Student: The target is a PEP-CTERM sorting domain-containing protein from Methylovulum.

Target sequence: MFKPFKTVYTASVFTALMLLTPSSQAADFNYTFGGTVDSGLLLNETFSGSFSYSDLLLTHSGDESINLSTLSFNFLSTPFGLGDADITATADFLDGAFLGVNFSVGGFDPAFALVSGYGIGLLEAAYFSYDTRSGDSGLGSISYQQSNSVDEPVSIALFGIGLAGLGLSRRRAKNGWDQ

Starting minibinder: QRPLTDEEKKAFFAKPIQLNKLLRKLYILAVNGDDDFEEKIEEIEQQGYQIPEEVLQEFQQLRQ

Predicted complex (target, then binder):
């Protein structure tokens, strides 16, 4: 029974609840990704990037391809974006499980693609591939990480400042760091 | 060496992306033990795709 914790406690709960409620305004999920070429003449070259898509487009049922809202990709010190795509770039899902990104660029030597996977237990089947005009080709595995766990917008820094103030104090005291 | 035409660029990499979409359908048949699995393999190959041997082995293991 929380009645013994009266109006003051209830008011504090409302304030904390408002600070902790997830924002519903930003529906985009954000990911970062990267990897290393593991075959061909470009062995050990790295690639990396980030993308977003709208969760509002995802039904979580069946085979789905969701158009990317944003994409930034870097390979061989060269940046690429959605405007470089040969086909519509998508995030692919099977029953709501993320399978990777489809993104293809043929206007560069090497030409290259990110290719999404094909099964729920097989996200690791997603891959990077390149081909050069000279006939070299290679592959790379992709590692994807969601960069926002609560689909919060830019305002999460302001929201987190209040919580971080409490957390940083506890963290420093807990770690014995510069008290 | 010459620049690829726009049509050549699209054909060059659209094929791997499309293949993996087809493999996703094959995967579903494998997991469900669906009798159409072998027919789907033939259908994919008739479209001009090559299914990697290791993928076929993985999917066949899922059926049994």
């Amino acid at each position: 029974m929380f009645k013994p914790f009266k109006t003051v406690y209830t008011a504090s709960v409302f304030t904390a609840l408002m600070l902790l409620t997830p924002s519903s305004q930003a529906a985009d999920f954000n990911y970062t990704f990267g990897g290393t070429v593991d075959s061909g003449l470009l062995l050990n070259e790295t690639f990396s990037g980030s993308f977003s898509y709208s969760d509002l487009l995802l039904t979580h049922s069946g085979d789905e391809s969701i158009n990317l809202s944003t994409l930034s990709f870097n390979f061989l010190s060269t940046p690429f974006g959605l405007g470089d795509a040969d086909i519509t770039a998508t995030a692919d899902f099977l029953d709501g499980a993320f399978l990777g990104v489809n993104f293809s660029v043929g206007g560069f030597d090497p030409a290259f693609a990110l290719v999404s996977g094909y099964g729920i237990g097989l996200l690791e089947a997603a891959y990077f591939s390149y081909d050069t005009r000279s006939g070299d080709s290679g592959l790379g595995s992709i590692s994807y990480q969601q960069s926002n766990s609560v689909d919060e917008p830019v305002s999460i820094a302001l929201f987190g400042i209040g919580l971080a103030g409490l957390g940083l104090s506890r963290r420093r005291a807990k770690n014995g760091w510069d008290q | 060496q010459r620049p690829l035409t726009d049509e050549e660029k699209k054909a060059f990499f659209a094929k791997p992306i499309q293949l993996n979409k087809l493999l996703r359908k094959l995967y579903i048949l494998a997991v469900n033990g669906d009798d159409d699995f072998e027919e789907k393999i033939e259908e994919i190959e008739q479209q001009g795709y090559q299914i990697p041997e290791e993928v076929l082995q993985e999917f066949q293991q899922l059926r049994q």

Tutor: All structures and binding outcomes here are computer predictions, not measurements.

Student: What happens when the binder takes L23N and E58L together?

Tutor: Predicted binding is reduced. L23, in the binder's first helix, originally packs against target Y118, while E58, in the third helix, has no consistent partner. The variant cannot be placed reliably, so its contacts are unknown. Polar asparagine may suit an aromatic ring less well than leucine does, but either mutation could be responsible.

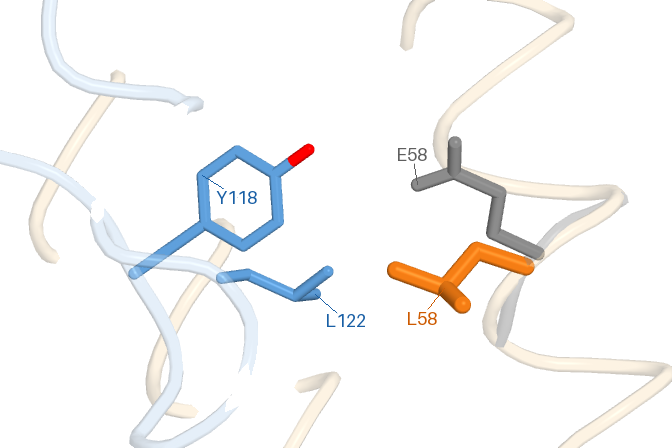
E58L near target Y118 and L122, with the variant overlaid on the earlier pose; close-ups show old side chains in gray, new ones in orange and target residues in blue. Here and below, any dashes link polar atoms that lie close in one sampled model; the text counts only contacts that most of the models share.

Student: And L23F on its own?

Tutor: This reduces predicted binding, and no dependable pose emerges. Phenylalanine is hydrophobic like leucine, but larger and more rigid, so the contact with target Y118 may depend on shape as well as greasiness.

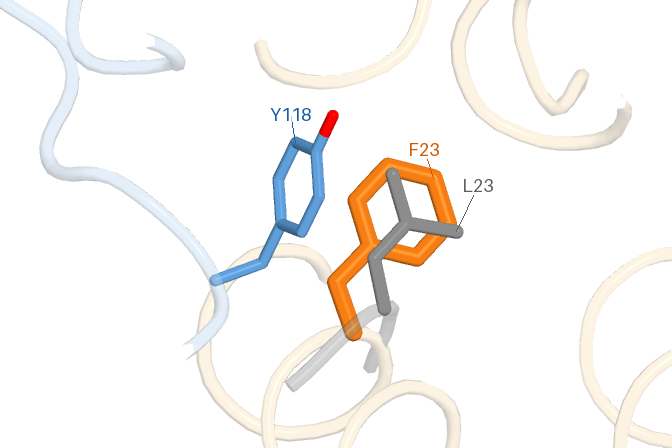
L23F beside target Y118, with the variant overlaid on the earlier pose.

Student: How does Q1W with R24T fare?

Tutor: Predicted binding is greatly reduced. Binder Q1 only grazes target D109 and S134. R24, in the first helix, forms salt bridges with target D63 and D92, hydrogen bonds to S116 and the G117 backbone, and packs against L99 and Y118. The variant's placement is uncertain, but threonine has neither the reach nor the charge for that network. R24T is the likelier cause, though it is not tested alone.

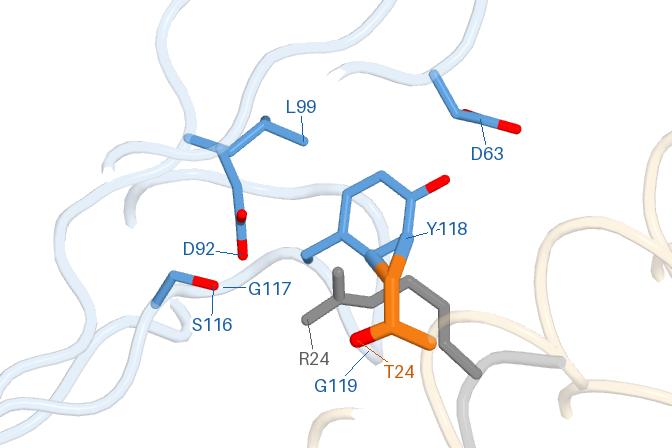
R24T with target D63, D92, L99 and S116 through G119.

Student: What about L23R?

Tutor: The result is reduced predicted binding, with no trustworthy pose. A long, charged side chain replaces the compact leucine against target Y118, and plausibly fits that spot less well. The starting sequence remains the working design.

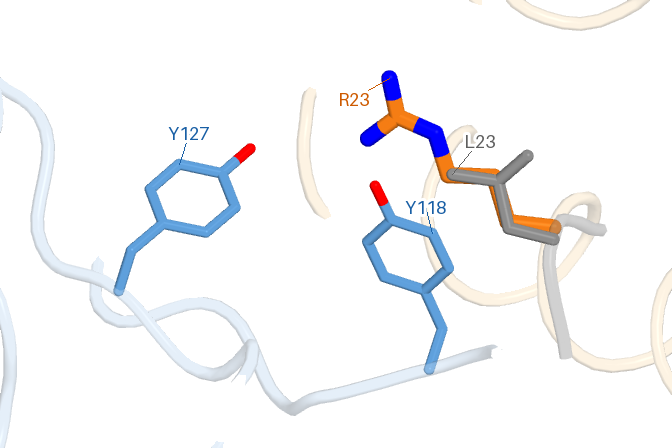
L23R near target Y118 and Y127.

Student: Suppose we combine Y27W and V55M.

Tutor: Predicted binding is reduced for the pair. In the working design, Y27 in the first helix rests on target L94 and G119, and V55 in the third meets Y118. Both replacements are larger and might crowd those surfaces, but without a reliable pose I cannot say which matters.

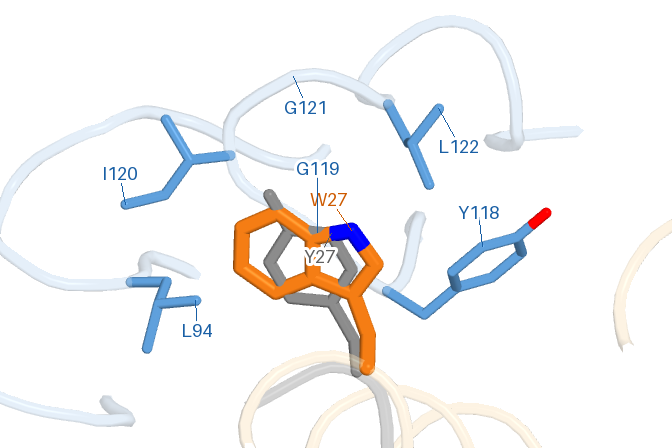
Y27W near target L94 and Y118 through L122, with the variant overlaid on the earlier pose.

Student: What does N20Q do?

Tutor: It greatly improves predicted binding. N20, in the binder's first helix, packs against target V115 and Y118 and hydrogen bonds to the S116 backbone. Q20 keeps the V115 and S116 contacts, packs on Y127 instead of Y118, and adds a hydrogen bond to the A125 backbone. Glutamine carries the same amide on a chain one carbon longer, which apparently lets it bridge separate stretches of target backbone. This variant becomes the working design.

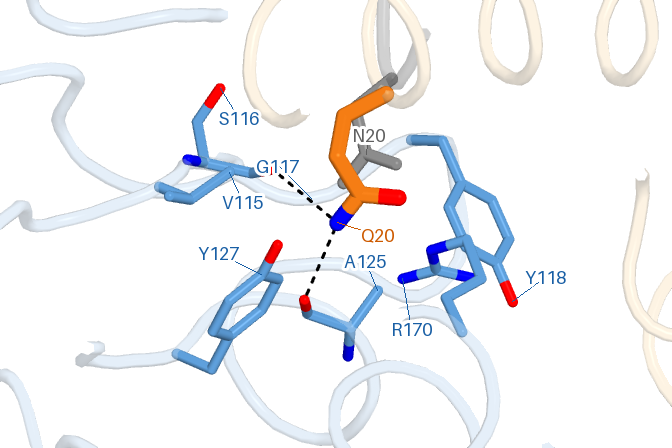
N20Q among target V115, S116, Y118, A125 and Y127, with the old binder overlaid on the new pose.

Student: With Q20 in place, what is the effect of F59R?

Tutor: Predicted binding is sharply reduced, and the binder has no clear placement. F59, in its third helix, packs against target Y118 along with L23 and V55. Putting a charge in place of that ring probably disrupts the hydrophobic cradle around the tyrosine.

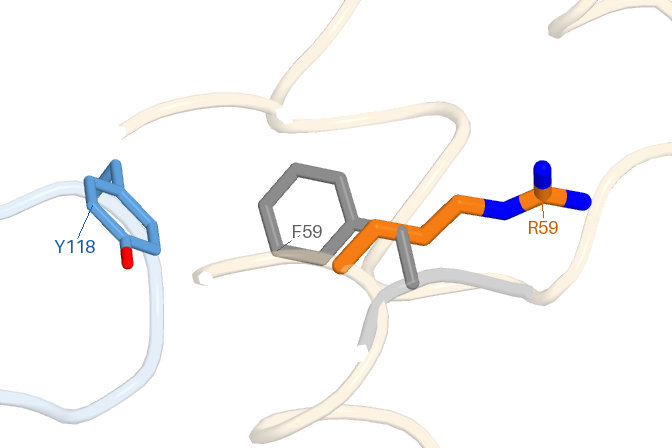
F59R beside target Y118, with the variant overlaid on the earlier pose.

Student: And G48T?

Tutor: There is a large reduction in predicted binding. Binder G48 sits in a loop with no regular target contact, and the variant has no dependable pose, so contacts do not explain this. Glycine allows backbone angles that threonine disfavors, and the loop may need them.

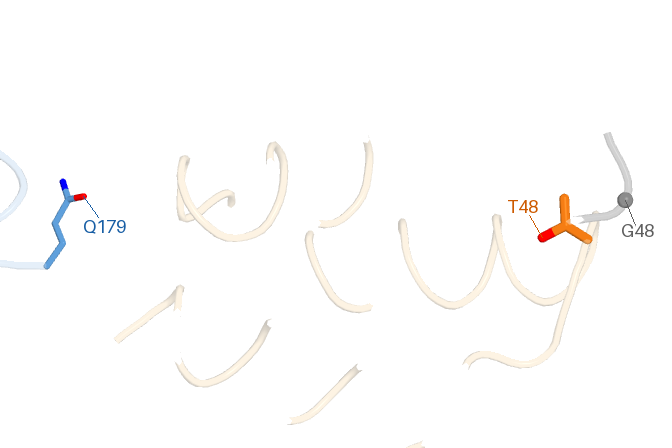
G48T with target Q179.

Student: What comes of P52E?

Tutor: Predicted binding is strongly reduced, again without a reliable pose or a lost contact to point to. Binder P52 lies in the loop just before the third helix and has no lasting target partner. Its rigid ring might help set that helix in position.

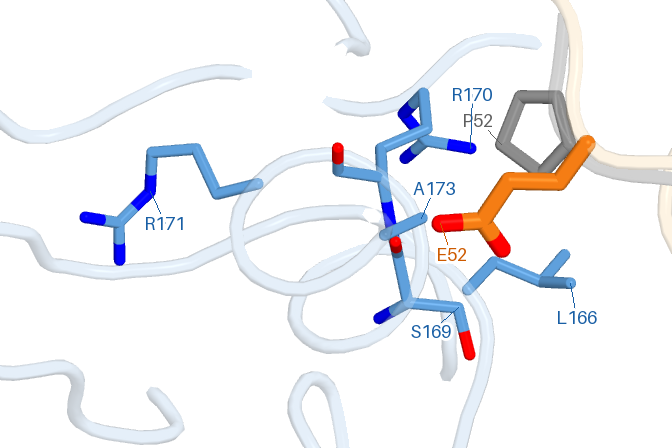
P52E near target L166, S169, R170, R171 and A173, with the variant overlaid on the earlier pose.

Student: How about P16I?

Tutor: Predicted binding is improved. P16, in the binder's first helix, only brushes target V115 and Y127, whereas I16 packs against both. The pose shifts too: binder D6 gains a salt bridge with target R133, K10 settles against G106, and F12 loses its contact with D131. A side chain that projects farther than proline's ring seems to use this surface better, and removing proline may also ease the helix. I16 joins Q20 in the working design.

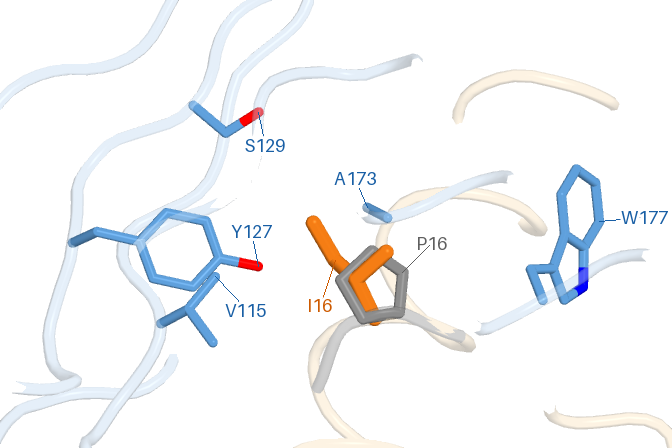
P16I with target V115, Y127, S129, A173 and W177.

Student: What does K10L bring?

Tutor: It greatly reduces predicted binding. K10, early in the first helix, packs against target D86 and G106, but L10 scarcely reaches them, and binder I16 loses its packing on Y127. Lysine's length and positive charge probably suit this acidic loop better than leucine does.

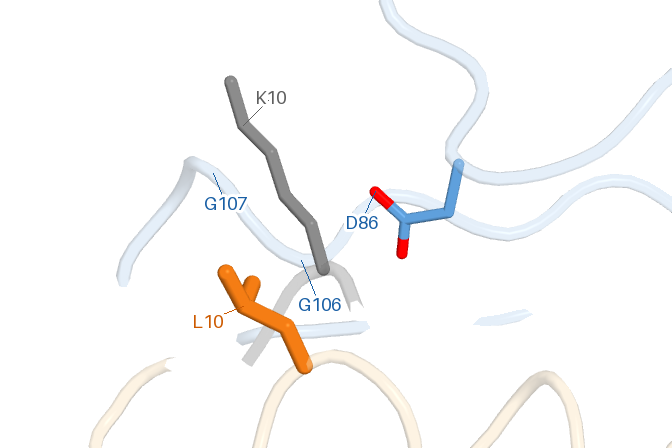
K10L beside target D86, G106 and G107.

Student: And if Y27 becomes histidine, Y27H?

Tutor: Predicted binding is reduced. The binder shifts, and in place of tyrosine's packing on target L94 and G119, H27 makes only a glancing contact with Y118. The smaller, more polar ring seems unable to cover the same patch.

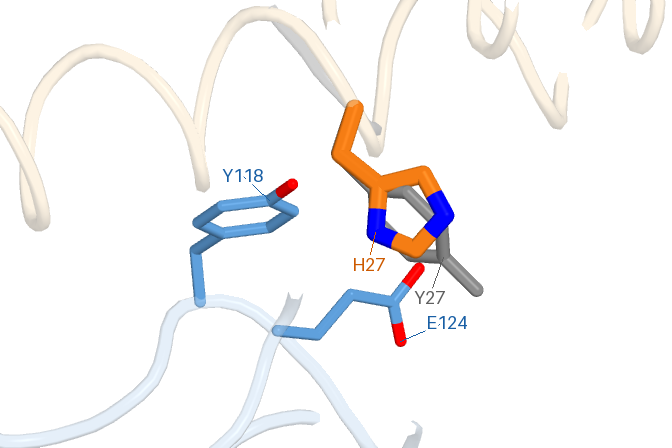
Y27H near target Y118 and E124, with the old binder overlaid on the new pose.

Student: How do D6S and L23Y do together?

Tutor: They reduce predicted binding. Binder D6 packs on target G107 and forms a salt bridge with R133, while S6 instead hydrogen bonds to the G106 backbone. Y23 still packs against target Y118, but the pose moves and binder V55 loses that ring. The missing charge pair or the added bulk could be responsible. The working design keeps D6 and L23.

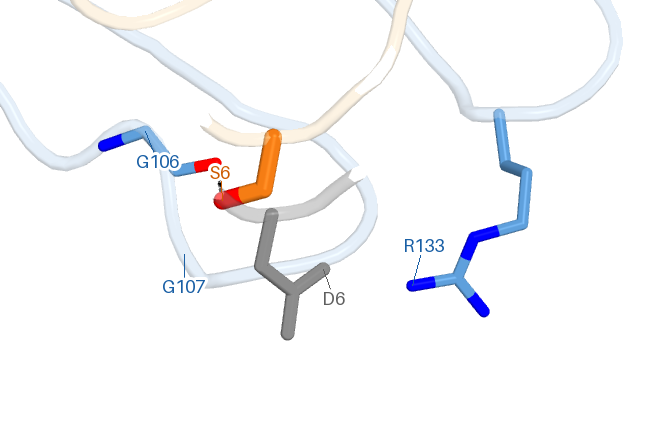
D6S with target G106, G107 and R133.

Student: What about E54R?

Tutor: Predicted binding is essentially unchanged. Neither glutamate nor arginine at this third-helix position holds a contact with the target, although the pose shifts. That may be why reversing the charge matters so little. The mutation is not carried forward.

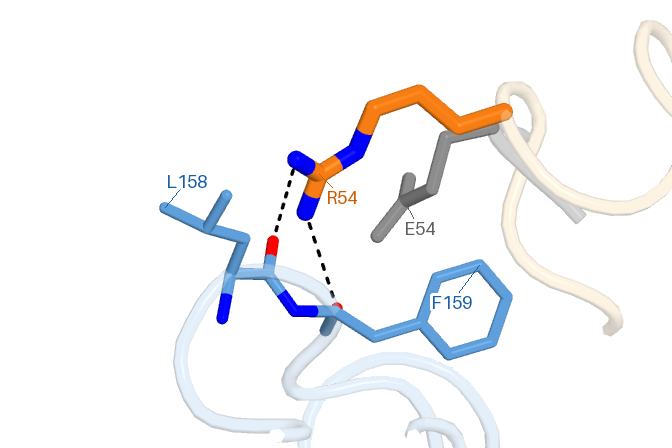
E54R with target L158 and F159, with the old binder overlaid on the new pose.

Student: What is the outcome of K10Y plus Y27I?

Tutor: Predicted binding is heavily reduced, and no placement is convincing. The binder gives up both the lysine beside target D86 and G106 and the tyrosine ring on L94 and G119. Single mutations at each position suggest that both could contribute, but their shares cannot be separated here.

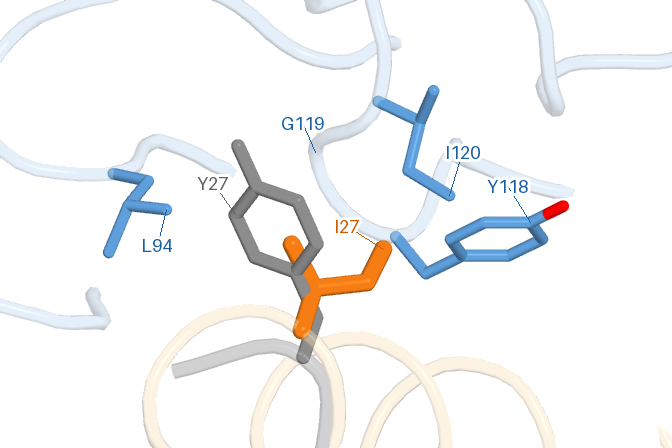
Y27I near target L94, Y118, G119 and I120, with the variant overlaid on the earlier pose.

Student: And A11E with I16Q?

Tutor: Here predicted binding is improved. Binder position 11 has no steady target contact as either alanine or glutamate. I16 packs on target V115 and Y127, whereas Q16 packs on Y127 and L163 and hydrogen bonds to Y127 and S129. As the pose shifts, binder P3 gains contact with target S134, and the salt bridge from D6 to R133 is lost. An amide that pairs with nearby hydroxyls is a plausible explanation, but Q16 is not tested without E11. Both enter the working design.

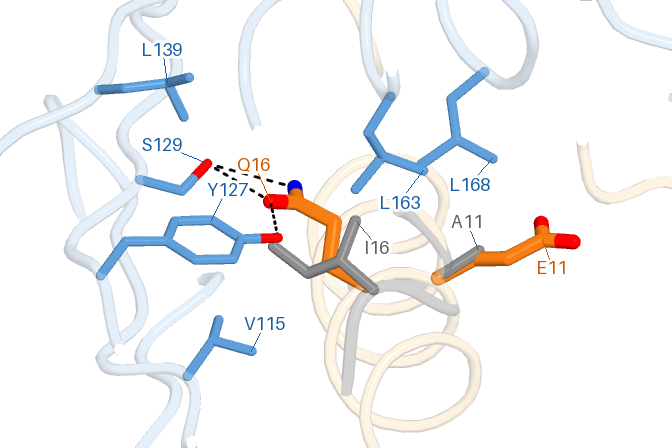
I16Q and A11E with target V115, Y127, S129, L139, L163 and L168, with the old binder overlaid on the new pose.

Student: What do Q20L and R24K do?

Tutor: Together they greatly reduce predicted binding, leaving no reliable pose. Leucine's side chain cannot make the hydrogen bonds from binder Q20 to the target backbone at S116 and A125. Lysine keeps R24's charge but lacks the broad guanidinium group that engages target D63, D92, S116 and G117 at once. Either loss might account for the result, and neither mutation is kept.

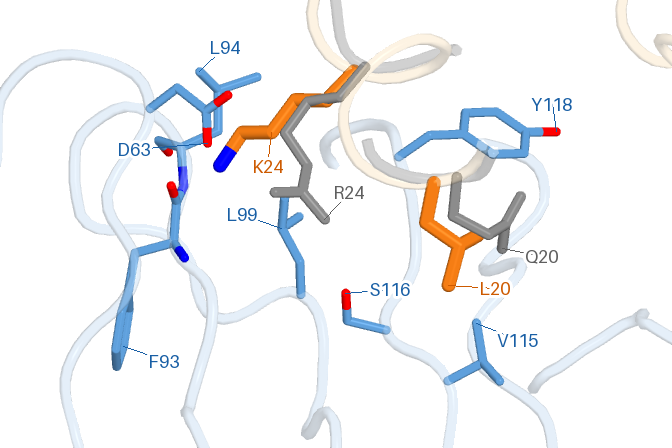
R24K and Q20L with target D63, F93, L94, L99, V115, S116 and Y118, with the variant overlaid on the earlier pose.

Student: Which design comes out best overall?

Tutor: The one carrying A11E, P16Q and N20Q relative to the start. Its predicted binding is greatly improved, and its interface is modelled with confidence.

Final sequence: QRPLTDEEKKEFFAKQIQLQKLLRKLYILAVNGDDDFEEKIEEIEQQGYQIPEEVLQEFQQLRQ

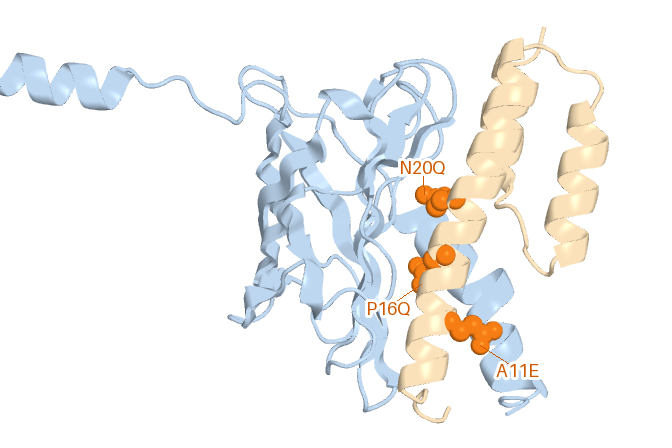
The whole final complex, with the target in pale blue, the binder in pale orange and side chains that differ from the start as orange spheres.

Student: So what does this target want from a binder?

Tutor: The predictions favor a first helix that lays well-matched polar groups along the target's strands and loops. Glutamine at binder position 20 has the clearest support, reaching the target backbone at S116 and A125. Arginine at 24 pairs with target D63 and D92, and lysine at 10 lies against D86 and G106. Position 16 prefers a side chain that reaches target Y127, and the best design uses glutamine, which also bonds to S129.

Hydrophobic packing surrounds these contacts. Binder L23, V55 and F59 gather around target Y118, to which E58 hydrogen bonds in the final model. Binder Y27 covers target L94, G119 and L122 and bonds to the I120 backbone. Binder F13 on target A111 through A113, I17 on N102 and V115, and I28 on L94 also contribute contacts, though none is varied.

The predictions argue against charged or bulkier residues at binder position 23, a positive charge at 59, and replacing K10 or Y27. Changes to Q20 and R24 also look risky, although that evidence comes from paired mutations. Finally, they favor keeping G48 and P52, which may shape the binder even without steady contact with the target.